# Substitutions in an antibody Fv designed against ribose 5-phosphate isomerase B

The target is ribose 5-phosphate isomerase B from Clostridia.

Target sequence: MKIGFGNDHAARGEIRAELMEHLKSRGHEVVDFGYAGEGAADYPVYARKVAHAVLSGEVECGILVCGTGIGMSIAANKVHGIRCAVCPDAYSAEKAREHNNANMIAIGARVVGPESLKVIMDSYLGATYNPKYDHRIAQIAEIEQAGE

Starting Fv: VH: EVKLHQSGAELVNPGASVKISCKAPGYNFAVPGIEWVKQRPGHGLEWIGEINLKNGKTNYNEKFKDKATFTADTSSNTAYMQLSSLTSDDSAVYYCAKEAIVYWGQGTTVTVSS VL: DIELTQSPSSMYASLGERVTITCKASQDVDNAINWFQQKPGKSPKTLIYHADTLLDGVPSRFSGSGSGQDYSLIISSLEFEDMGIYYCLQMDKNTATFGGGTKLELK

Backbone model:
């Protein structure tokens, strides 16, 4: 798959490199949206970049990595058309795709170790959406369309 | 409150083709699938297949893959089903549906004259 | 292919009676069951989706239950407007199949 990868300072340096290399070793193409710097990062900037890449079709899905995944998920979900799930474990990651058709996930580098992050990403990427949930997905989109 | 609006009834000759339309105004691309269903008295309901209105991708029931052809016009939110080489067995009411067959169109009656 | 067997194929019931219609799948369909009603000459009207979830605007006397291979539609107190044919359908793993229907008539 072609994957948009985004992170904040909690996943900078060796962690982001290790995670992106894992995705490449699984046969995925990774588009790196950053943050590649050394200082603190404004996580909404990078969540937003990946979200737009998903919507434009530049990438097939997005993976966001920050301390907990929560902040980047909140920011990504403000972009219309994005369904970003915080995934603390492999079961949540599988269901994020299978049940909720998440087009992005967010994971926490301070919540789990690097090997667990890899398993979470693999579980999301290996899952297939089940269309039996379409009516519920449509209701999510209706809330968004209404601008509530 | 999206209503599926199908084209009108068709009376056609054996061996001909017919094309049925299904318009979905206010279409939600988060759930872009349109299903097609055949109903005949005494034969129940049969799923023909689906089309994705966003990207045109199709999935056919194997039984109908040589009978039905799906197309879409994304700009008008309209799905089409063409039925070819019509026989009396193709006389039926045809429905489009959406959101995993939760909402149904009004149906299109196709009558193949003998 | 997944087969759905509805029971009964037809029935008579009195106003106010509790009515139960069953749908048995040939394999586990993981709650991918919809129930719909069809009146003569009309298009189908969905009542229940995902085995047990009532569609908005459907009267609360309708309910769905079940899991695995065995599913039921229940009308707690039959009303005159409930006459018609009831169908189950399954839509698991990108295919759909339909039950044979249950014709419900006033006794």
């Amino acid at each position: 798959m072609k994957i948009g990868f985004g992170n904040d300072h909690a996943a900078r340096g060796e962690i982001r490199a290790e995670l992106m290399e894992h995705l490449k070793s699984r046969g995925h193409e990774v588009v790196d949206f950053g943050y590649a710097g050394e200082g603190a990062a404004d996580y909404p900037v990078y969540a937003r970049k990946v979200a737009h890449a998903v919507l434009s079709g530049e990438v097939e899905c997005g993976i966001l990595v920050c301390g907990t995944g929560i902040g980047m998920s909140i920011a990504a979900n403000k972009v219309h058309g994005i369904r970003c799930a915080v995934c603390p474990d492999a079961y949540s990651a599988e269901k994020a795709r299978e049940h909720n058709n998440a087009n992005m996930i967010a994971i926490g580098a301070r919540v789990v170790g690097p090997e667990s992050l890899k398993v979470i990403m693999d579980s999301y990427l290996g899952a297939t959406y089940n269309p039996k949930y379409d009516h519920r997905i449509a209701q999510i989109a209706e809330i968004e369309q209404a601008g509530e | 409150e999206v209503k599926l609006h199908q084209s009108g009834a068709e009376l056609v000759n054996p061996g001909a083709s017919v094309k049925i339309s299904c318009k979905a105004p206010g279409y939600n691309f988060a759930v872009p699938g349109i299903e097609w269903v055949k109903q005949r008295p005494g034969h129940g309901l049969e799923w023909i297949g689906e089309i994705n209105l966003k990207n045109g991708k199709t999935n056919y029931n194997e039984k109908f893959k040589d009978k039905a052809t799906f197309t879409a016009d994304t700009s008008s939110n309209t799905a089409y089903m063409q039925l070819s080489s019509l026989t009396s067995d193709d006389s039926a009411v045809y429905y489009c549906a959406k959101e995993a067959i939760v909402y149904w169109g009004q149906g299109t009656t196709v009558t193949v004259s003998s | 292919d997944i087969e759905l067997t509805q029971s009964p194929s037809s029935m008579y019931a009195s106003l106010g009676e509790r009515v139960t219609i069953t749908c048995k799948a040939s394999q586990d369909v993981d709650n991918a069951i919809n129930w719909f009603q069809q009146k003569p000459g009309k298009s189908p009207k969905t009542l229940i989706y995902h085995a047990d979830t009532l569609l908005d605007g459907v009267p609360s006397r309708f309910s769905g239950s079940g899991s695995g291979q065995d599913y039921s539609l229940i009308i707690s107190s039959l009303e005159f407007e409930d006459m018609g044919i009831y169908y189950c359908l399954q839509m698991d793993k990108n295919t759909a199949t339909f039950g044979g229907g249950t014709k419900l008539e006033l006794k």

All structures and effects on binding are computed predictions, untested by experiment. Numbering is sequential along each chain; H: and L: mark the binder's heavy and light chains, and target residues have no prefix.

## 1. H:Asn28→Pro/H:Asn52→Asp

H:Asn28, in CDR-H1, hydrogen-bonds to the backbone of Ala138, while H:Asn52, in CDR-H2, has no stable target contact. The pair of changes is predicted to be neutral, and the starting design remains the parent. Proline only grazes Ala141 and Gln145, and aspartate gains no partner, suggesting that the lost hydrogen bond matters little.

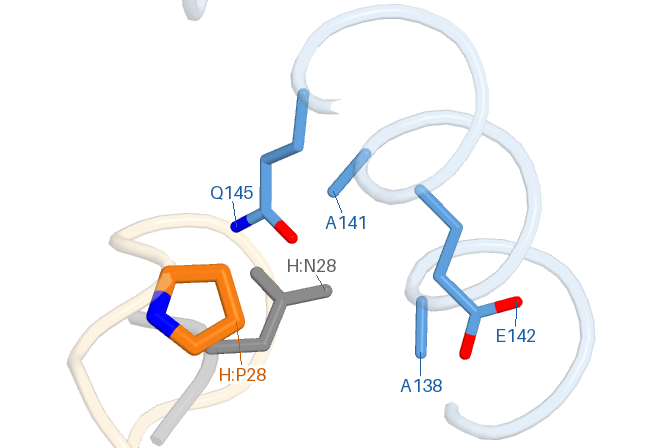
H:Asn28→Pro near Ala138, Ala141, Glu142 and Gln145, with the old side chain gray, the new one orange and target residues blue. Each close-up shows one of several predicted models, with close polar atoms joined by dashes; some don't hold up in repeat predictions, and the text doesn't count them.

## 2. H:Tyr103→Trp/L:Leu55→Gly

Both H:Tyr103 (CDR-H3) and L:Leu55 (CDR-L2) rest against His135. The calculation neither favors nor disfavors replacing them, so the parent stays. Tryptophan keeps the His135 contact, glycine gives it up, and the H:Asn28 hydrogen bond disappears. The larger ring may offset the missing leucine, or neither change may matter much.

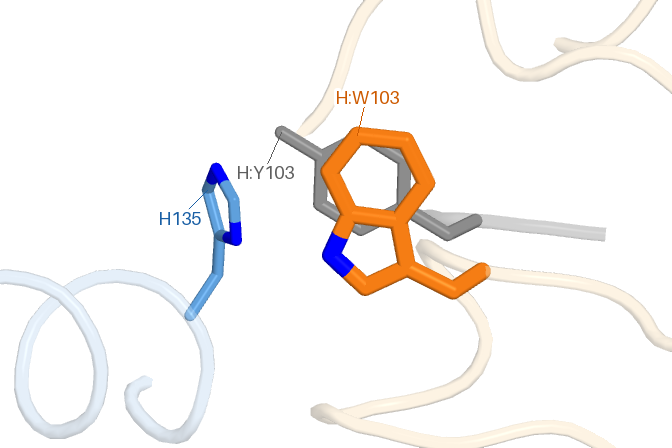
H:Tyr103→Trp beside target His135.

## 3. H:Gly33→Arg

H:Gly33, in CDR-H1, makes no lasting contact with the target. Arginine here is predicted to be beneficial, and this variant becomes the parent. The new side chain lies against Pro131 and forms a salt bridge with Asp134, although H:Asn28 loses its bond to Ala138. Arginine's length and positive charge probably let it engage an acidic site beyond glycine's reach.

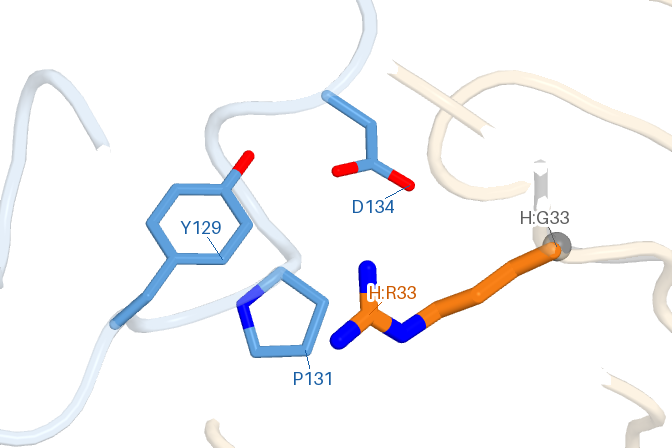
H:Gly33→Arg with target Tyr129, Pro131 and Asp134.

## 4. H:Val31→Asn

In CDR-H1, H:Val31 packs against Asp134, Ile137 and Ala138 on a target helix. The predicted effect of asparagine is negative, and valine is kept. Asparagine touches Asp134 and hydrogen-bonds to its backbone but leaves Ile137 and Ala138, while L:His50 gains contact with Lys132. The polar bond seems a poor exchange for nonpolar packing.

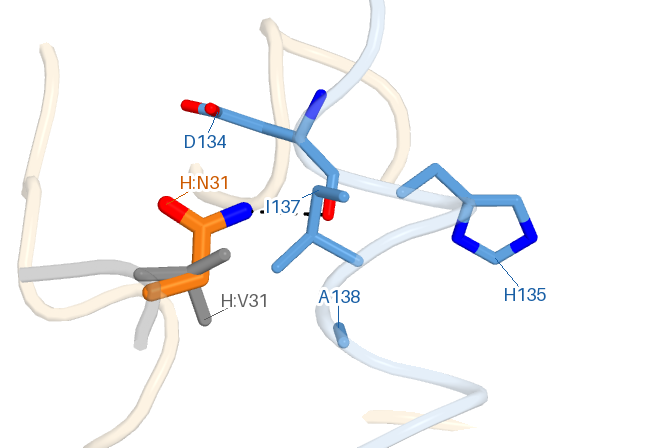
H:Val31→Asn with target Asp134, His135, Ile137 and Ala138.

## 5. L:Asp92→Phe

L:Asp92, in CDR-L3, hydrogen-bonds to Asn130. Phenylalanine is computed to be unfavorable and is not retained. Its ring merely brushes Asn130 and cannot replace that bond, which likely explains the result despite a new bond from L:His50 to the Lys132 backbone.

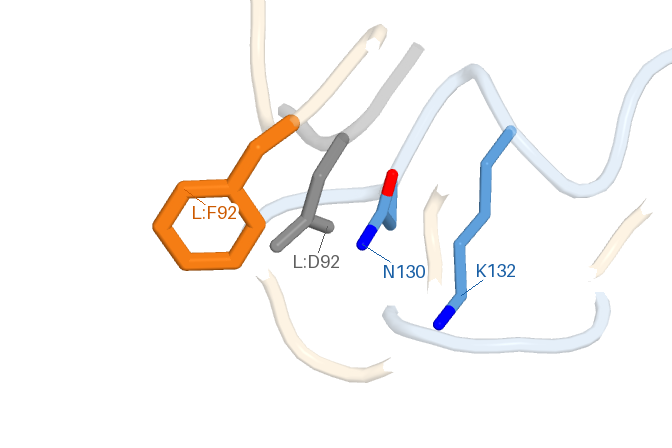
L:Asp92→Phe near target Asn130 and Lys132.

## 6. H:Asn52→Asp/L:Asn31→Gly

Neither H:Asn52 nor L:Asn31 (CDR-L1) touches the target consistently. Together, the changes are predicted to stabilize the complex, and both are carried forward. The new residues also lack stable contacts, and L:Asp30 loses its salt bridge to Lys132, so the contacts do not explain the gain. Glycine might relax CDR-L1, but neither change is tested alone.

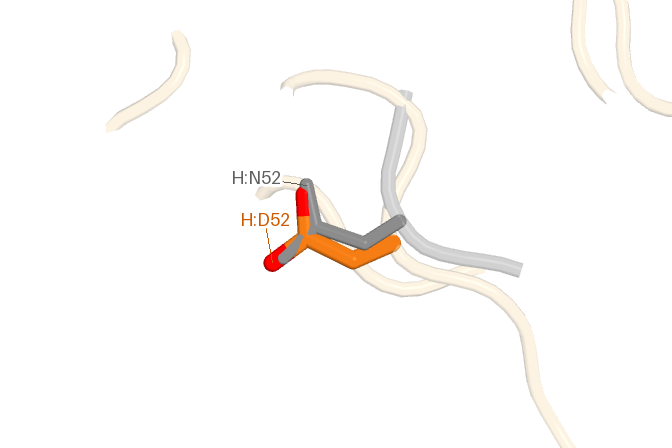
H:Asn52→Asp, with no target residue near enough to show.

## 7. L:Leu55→Glu

In the current parent, L:Leu55 only skims His135. Glutamate is disfavored by the calculation, so leucine stays. The carboxylate hydrogen-bonds to His135, and L:His50 gains bonds to Arg136 and the Lys132 backbone. However, framework residue L:Tyr49 loses its hold on those same residues, and the L:Lys93 backbone releases Asn130. The rearrangement apparently costs more than the new bonds return.

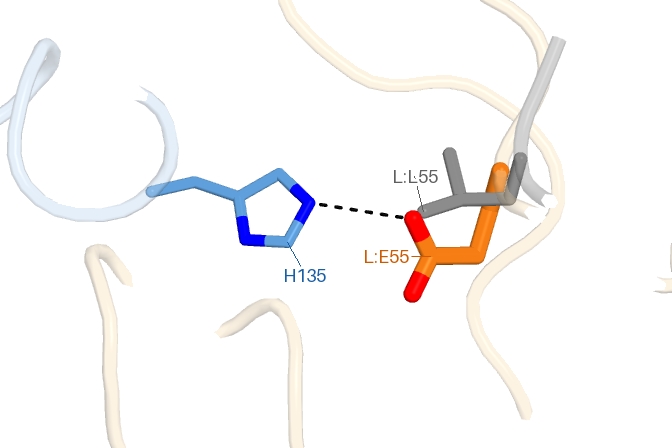
L:Leu55→Glu beside target His135.

## 8. L:His50→Asp/L:Asp92→Tyr

L:His50, in CDR-L2, lies against Arg136, and L:Asp92 bonds to Asn130. This step is predicted to destabilize the complex strongly and is discarded. L:Asp50 keeps the Arg136 packing and forms salt bridges with Lys132 and Arg136, but L:Tyr92 finds no stable partner. Other light-chain contacts appear, while H:Arg33 loses packing against Tyr129 and Pro131. The losses around the Asn130 loop may dominate, consistent with step 5, although the effects of the two changes cannot be separated.

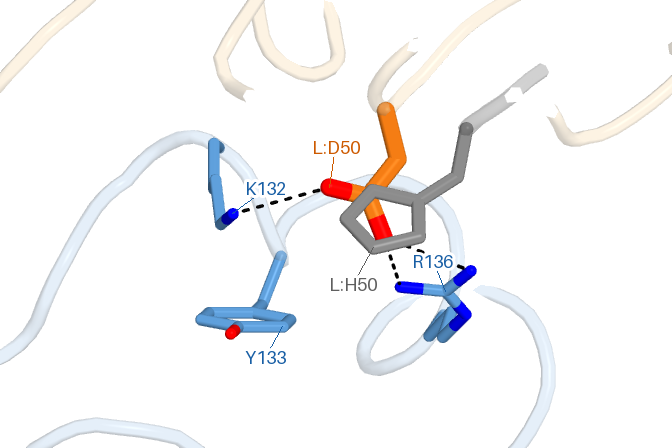
L:His50→Asp with target Lys132, Tyr133 and Arg136.

## 9. L:Ala32→Gly

L:Ala32, in CDR-L1, sits against Lys132. Removing its methyl group has a positive predicted effect, and glycine joins the parent. Glycine itself hardly contacts Lys132, but the L:Val29 backbone now hydrogen-bonds to that lysine, while the L:Lys93 backbone bond to Asn130 is lost. The freed space plausibly lets the lysine reach the loop's main chain.

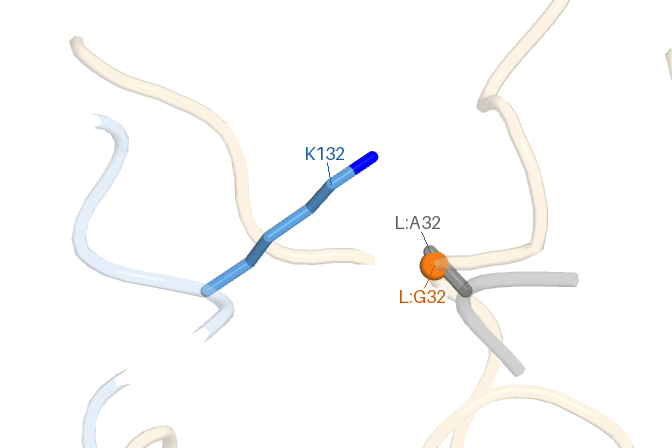
L:Ala32→Gly beside target Lys132.

## 10. H:Phe29→Ser/H:Arg33→Gly

H:Phe29, in CDR-H1, has no persistent target contact, whereas H:Arg33 touches Pro131 and pairs with Asp134. The combination is predicted to be deleterious, leaving the parent unchanged. Neither new residue engages the target. Given step 3, losing arginine is the likely cause, though serine could also weaken the loop's internal packing.

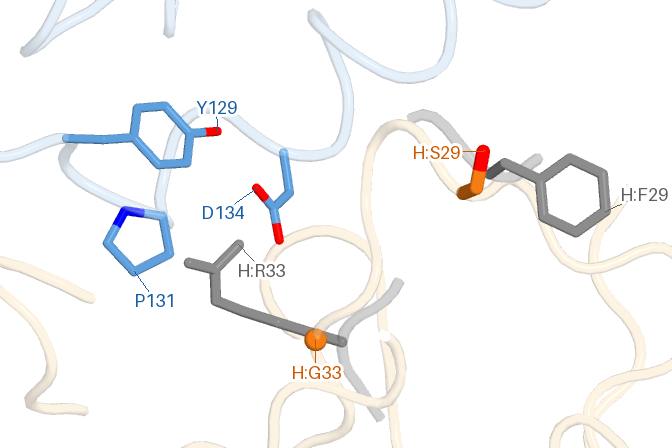
H:Phe29→Ser/H:Arg33→Gly with target Tyr129, Pro131 and Asp134.

## 11. H:Ala100→Leu

H:Ala100, in CDR-H3, packs against Lys132. Leucine is computed to be highly unfavorable, and alanine is retained. No reliable binding geometry emerges, so new contacts cannot be assigned. One possibility is that the space beside Lys132 is too tight for a larger, branched side chain.

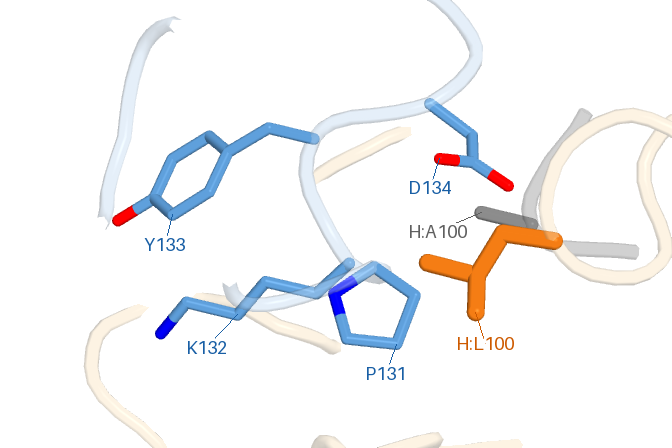
H:Ala100→Leu with target Pro131, Lys132, Tyr133 and Asp134.

## 12. L:His50→Thr/L:Asp92→Glu

L:His50 now rests on both Tyr133 and Arg136, and L:Asp92 still bonds to Asn130. The calculation disfavors the pair, and neither change is kept. Threonine hydrogen-bonds to Arg136, while glutamate preserves the Asn130 bond and adds a salt bridge to Lys132. Further polar contacts form nearby, but the histidine's packing is gone, as are the L:Met91 contact with Pro131 and the L:Tyr49 bond to the Lys132 backbone. Extra polar pairing seems not to repay these losses, though neither change can be blamed individually.

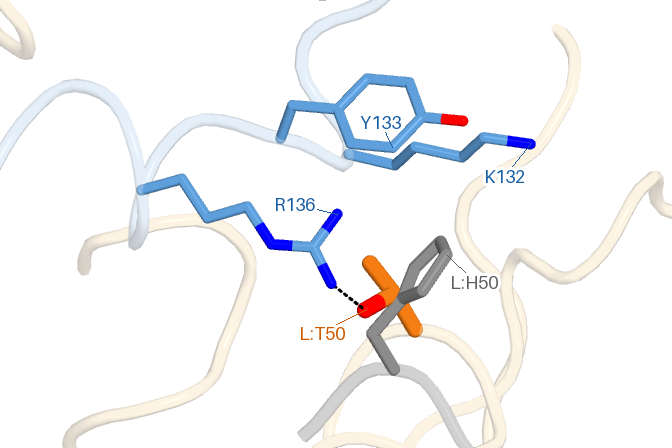
L:His50→Thr with target Lys132, Tyr133 and Arg136.

## 13. L:Gly32→Ser

L:Gly32 makes only glancing contact with Lys132. The predicted effect of serine is negative, so glycine remains. Serine packs against the lysine and the L:Lys93 backbone regains its Asn130 bond, but the bond from L:Val29 to Lys132 disappears. This mirrors alanine, suggesting that even a small side chain obstructs the lysine's approach.

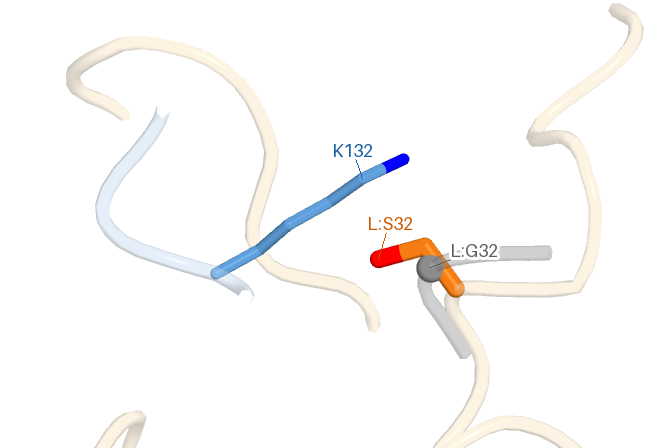
L:Gly32→Ser beside target Lys132.

## 14. H:Tyr27→Arg

H:Tyr27, in CDR-H1, has no regular partner on the target. Arginine is predicted to be neutral and is not adopted. It forms no stable contact either, so added positive charge in this loop probably helps only where it meets a partner.

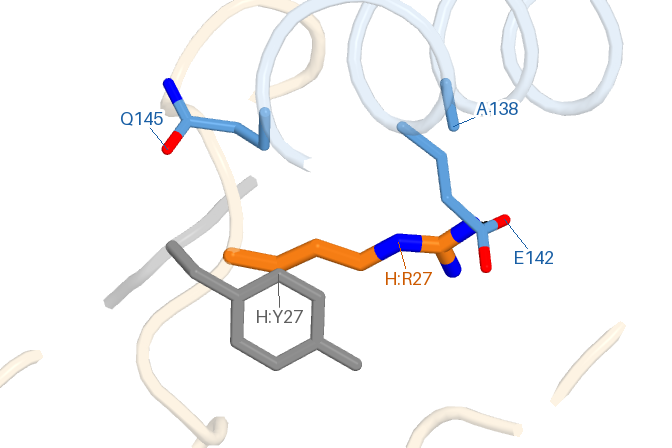
H:Tyr27→Arg with target Ala138, Glu142 and Gln145.

## 15. H:Asn28→Pro/H:Arg33→Gly

H:Asn28 lightly touches Ala138 and Ala141, while H:Arg33 engages Pro131 and Asp134. Replacing both is predicted to destabilize the complex, and the parent stands. Neither proline nor glycine holds a target contact, and L:Asp92 loses its Asn130 bond, although L:Lys93 gains a salt bridge to Glu98. Because proline is part of a neutral pair in step 1 and arginine alone is favored in step 3, removing arginine is the likelier cause.

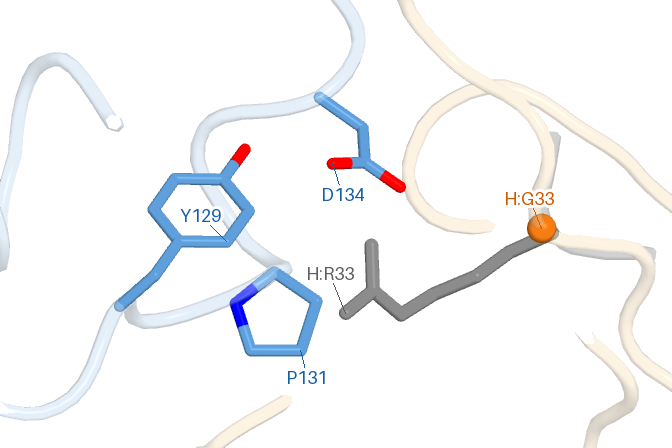
H:Arg33→Gly with target Tyr129, Pro131 and Asp134.

## Final design and target preferences

The best design carries H:Gly33→Arg/H:Asn52→Asp/L:Asn31→Gly/L:Ala32→Gly. It is computed to be far more favorable than the start, and its interface is modelled with confidence.

Final Fv: VH: EVKLHQSGAELVNPGASVKISCKAPGYNFAVPRIEWVKQRPGHGLEWIGEIDLKNGKTNYNEKFKDKATFTADTSSNTAYMQLSSLTSDDSAVYYCAKEAIVYWGQGTTVTVSS VL: DIELTQSPSSMYASLGERVTITCKASQDVDGGINWFQQKPGKSPKTLIYHADTLLDGVPSRFSGSGSGQDYSLIISSLEFEDMGIYYCLQMDKNTATFGGGTKLELK

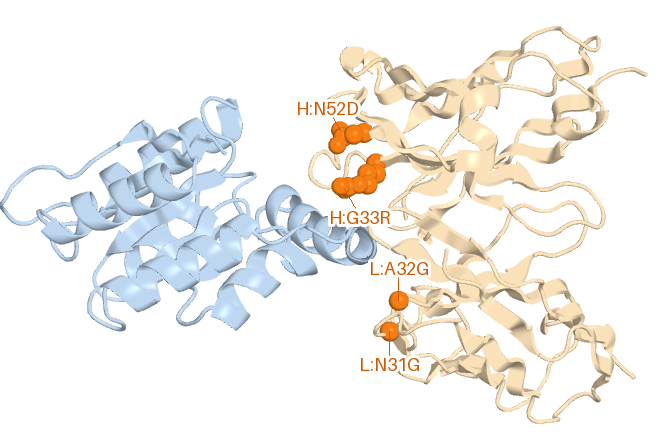
The final complex, with the target pale blue, the binder pale orange and the changed side chains as orange spheres.

The predictions favor a binder that closely fits the target from Asn130 to Ala138. On the heavy chain, this means a long, positive side chain at H:33 for Asp134, a nonpolar valine at H:31 for Ile137 and Ala138, and a small residue at H:100 beside Lys132. His135 is surrounded by H:Val102, the aromatic H:Tyr103 and L:Tyr49, and the hydrogen-bonding H:Glu99.

On the light chain, they favor glycine at L:32, apparently to let Lys132 reach the backbone, and aspartate at L:92 to bond with Asn130. The rings of L:Tyr49 and L:His50 cover Arg136, although the former is never varied and the latter only in paired changes. H:Asp52 and L:Gly31 are favored together without a clear structural reason.

The calculations argue against removing H:Arg33, adding bulk at H:100 or L:32, and placing an aromatic ring at L:92. They also disfavor variants that gain hydrogen bonds or salt bridges through H:31, L:50 or L:55 while giving up existing packing.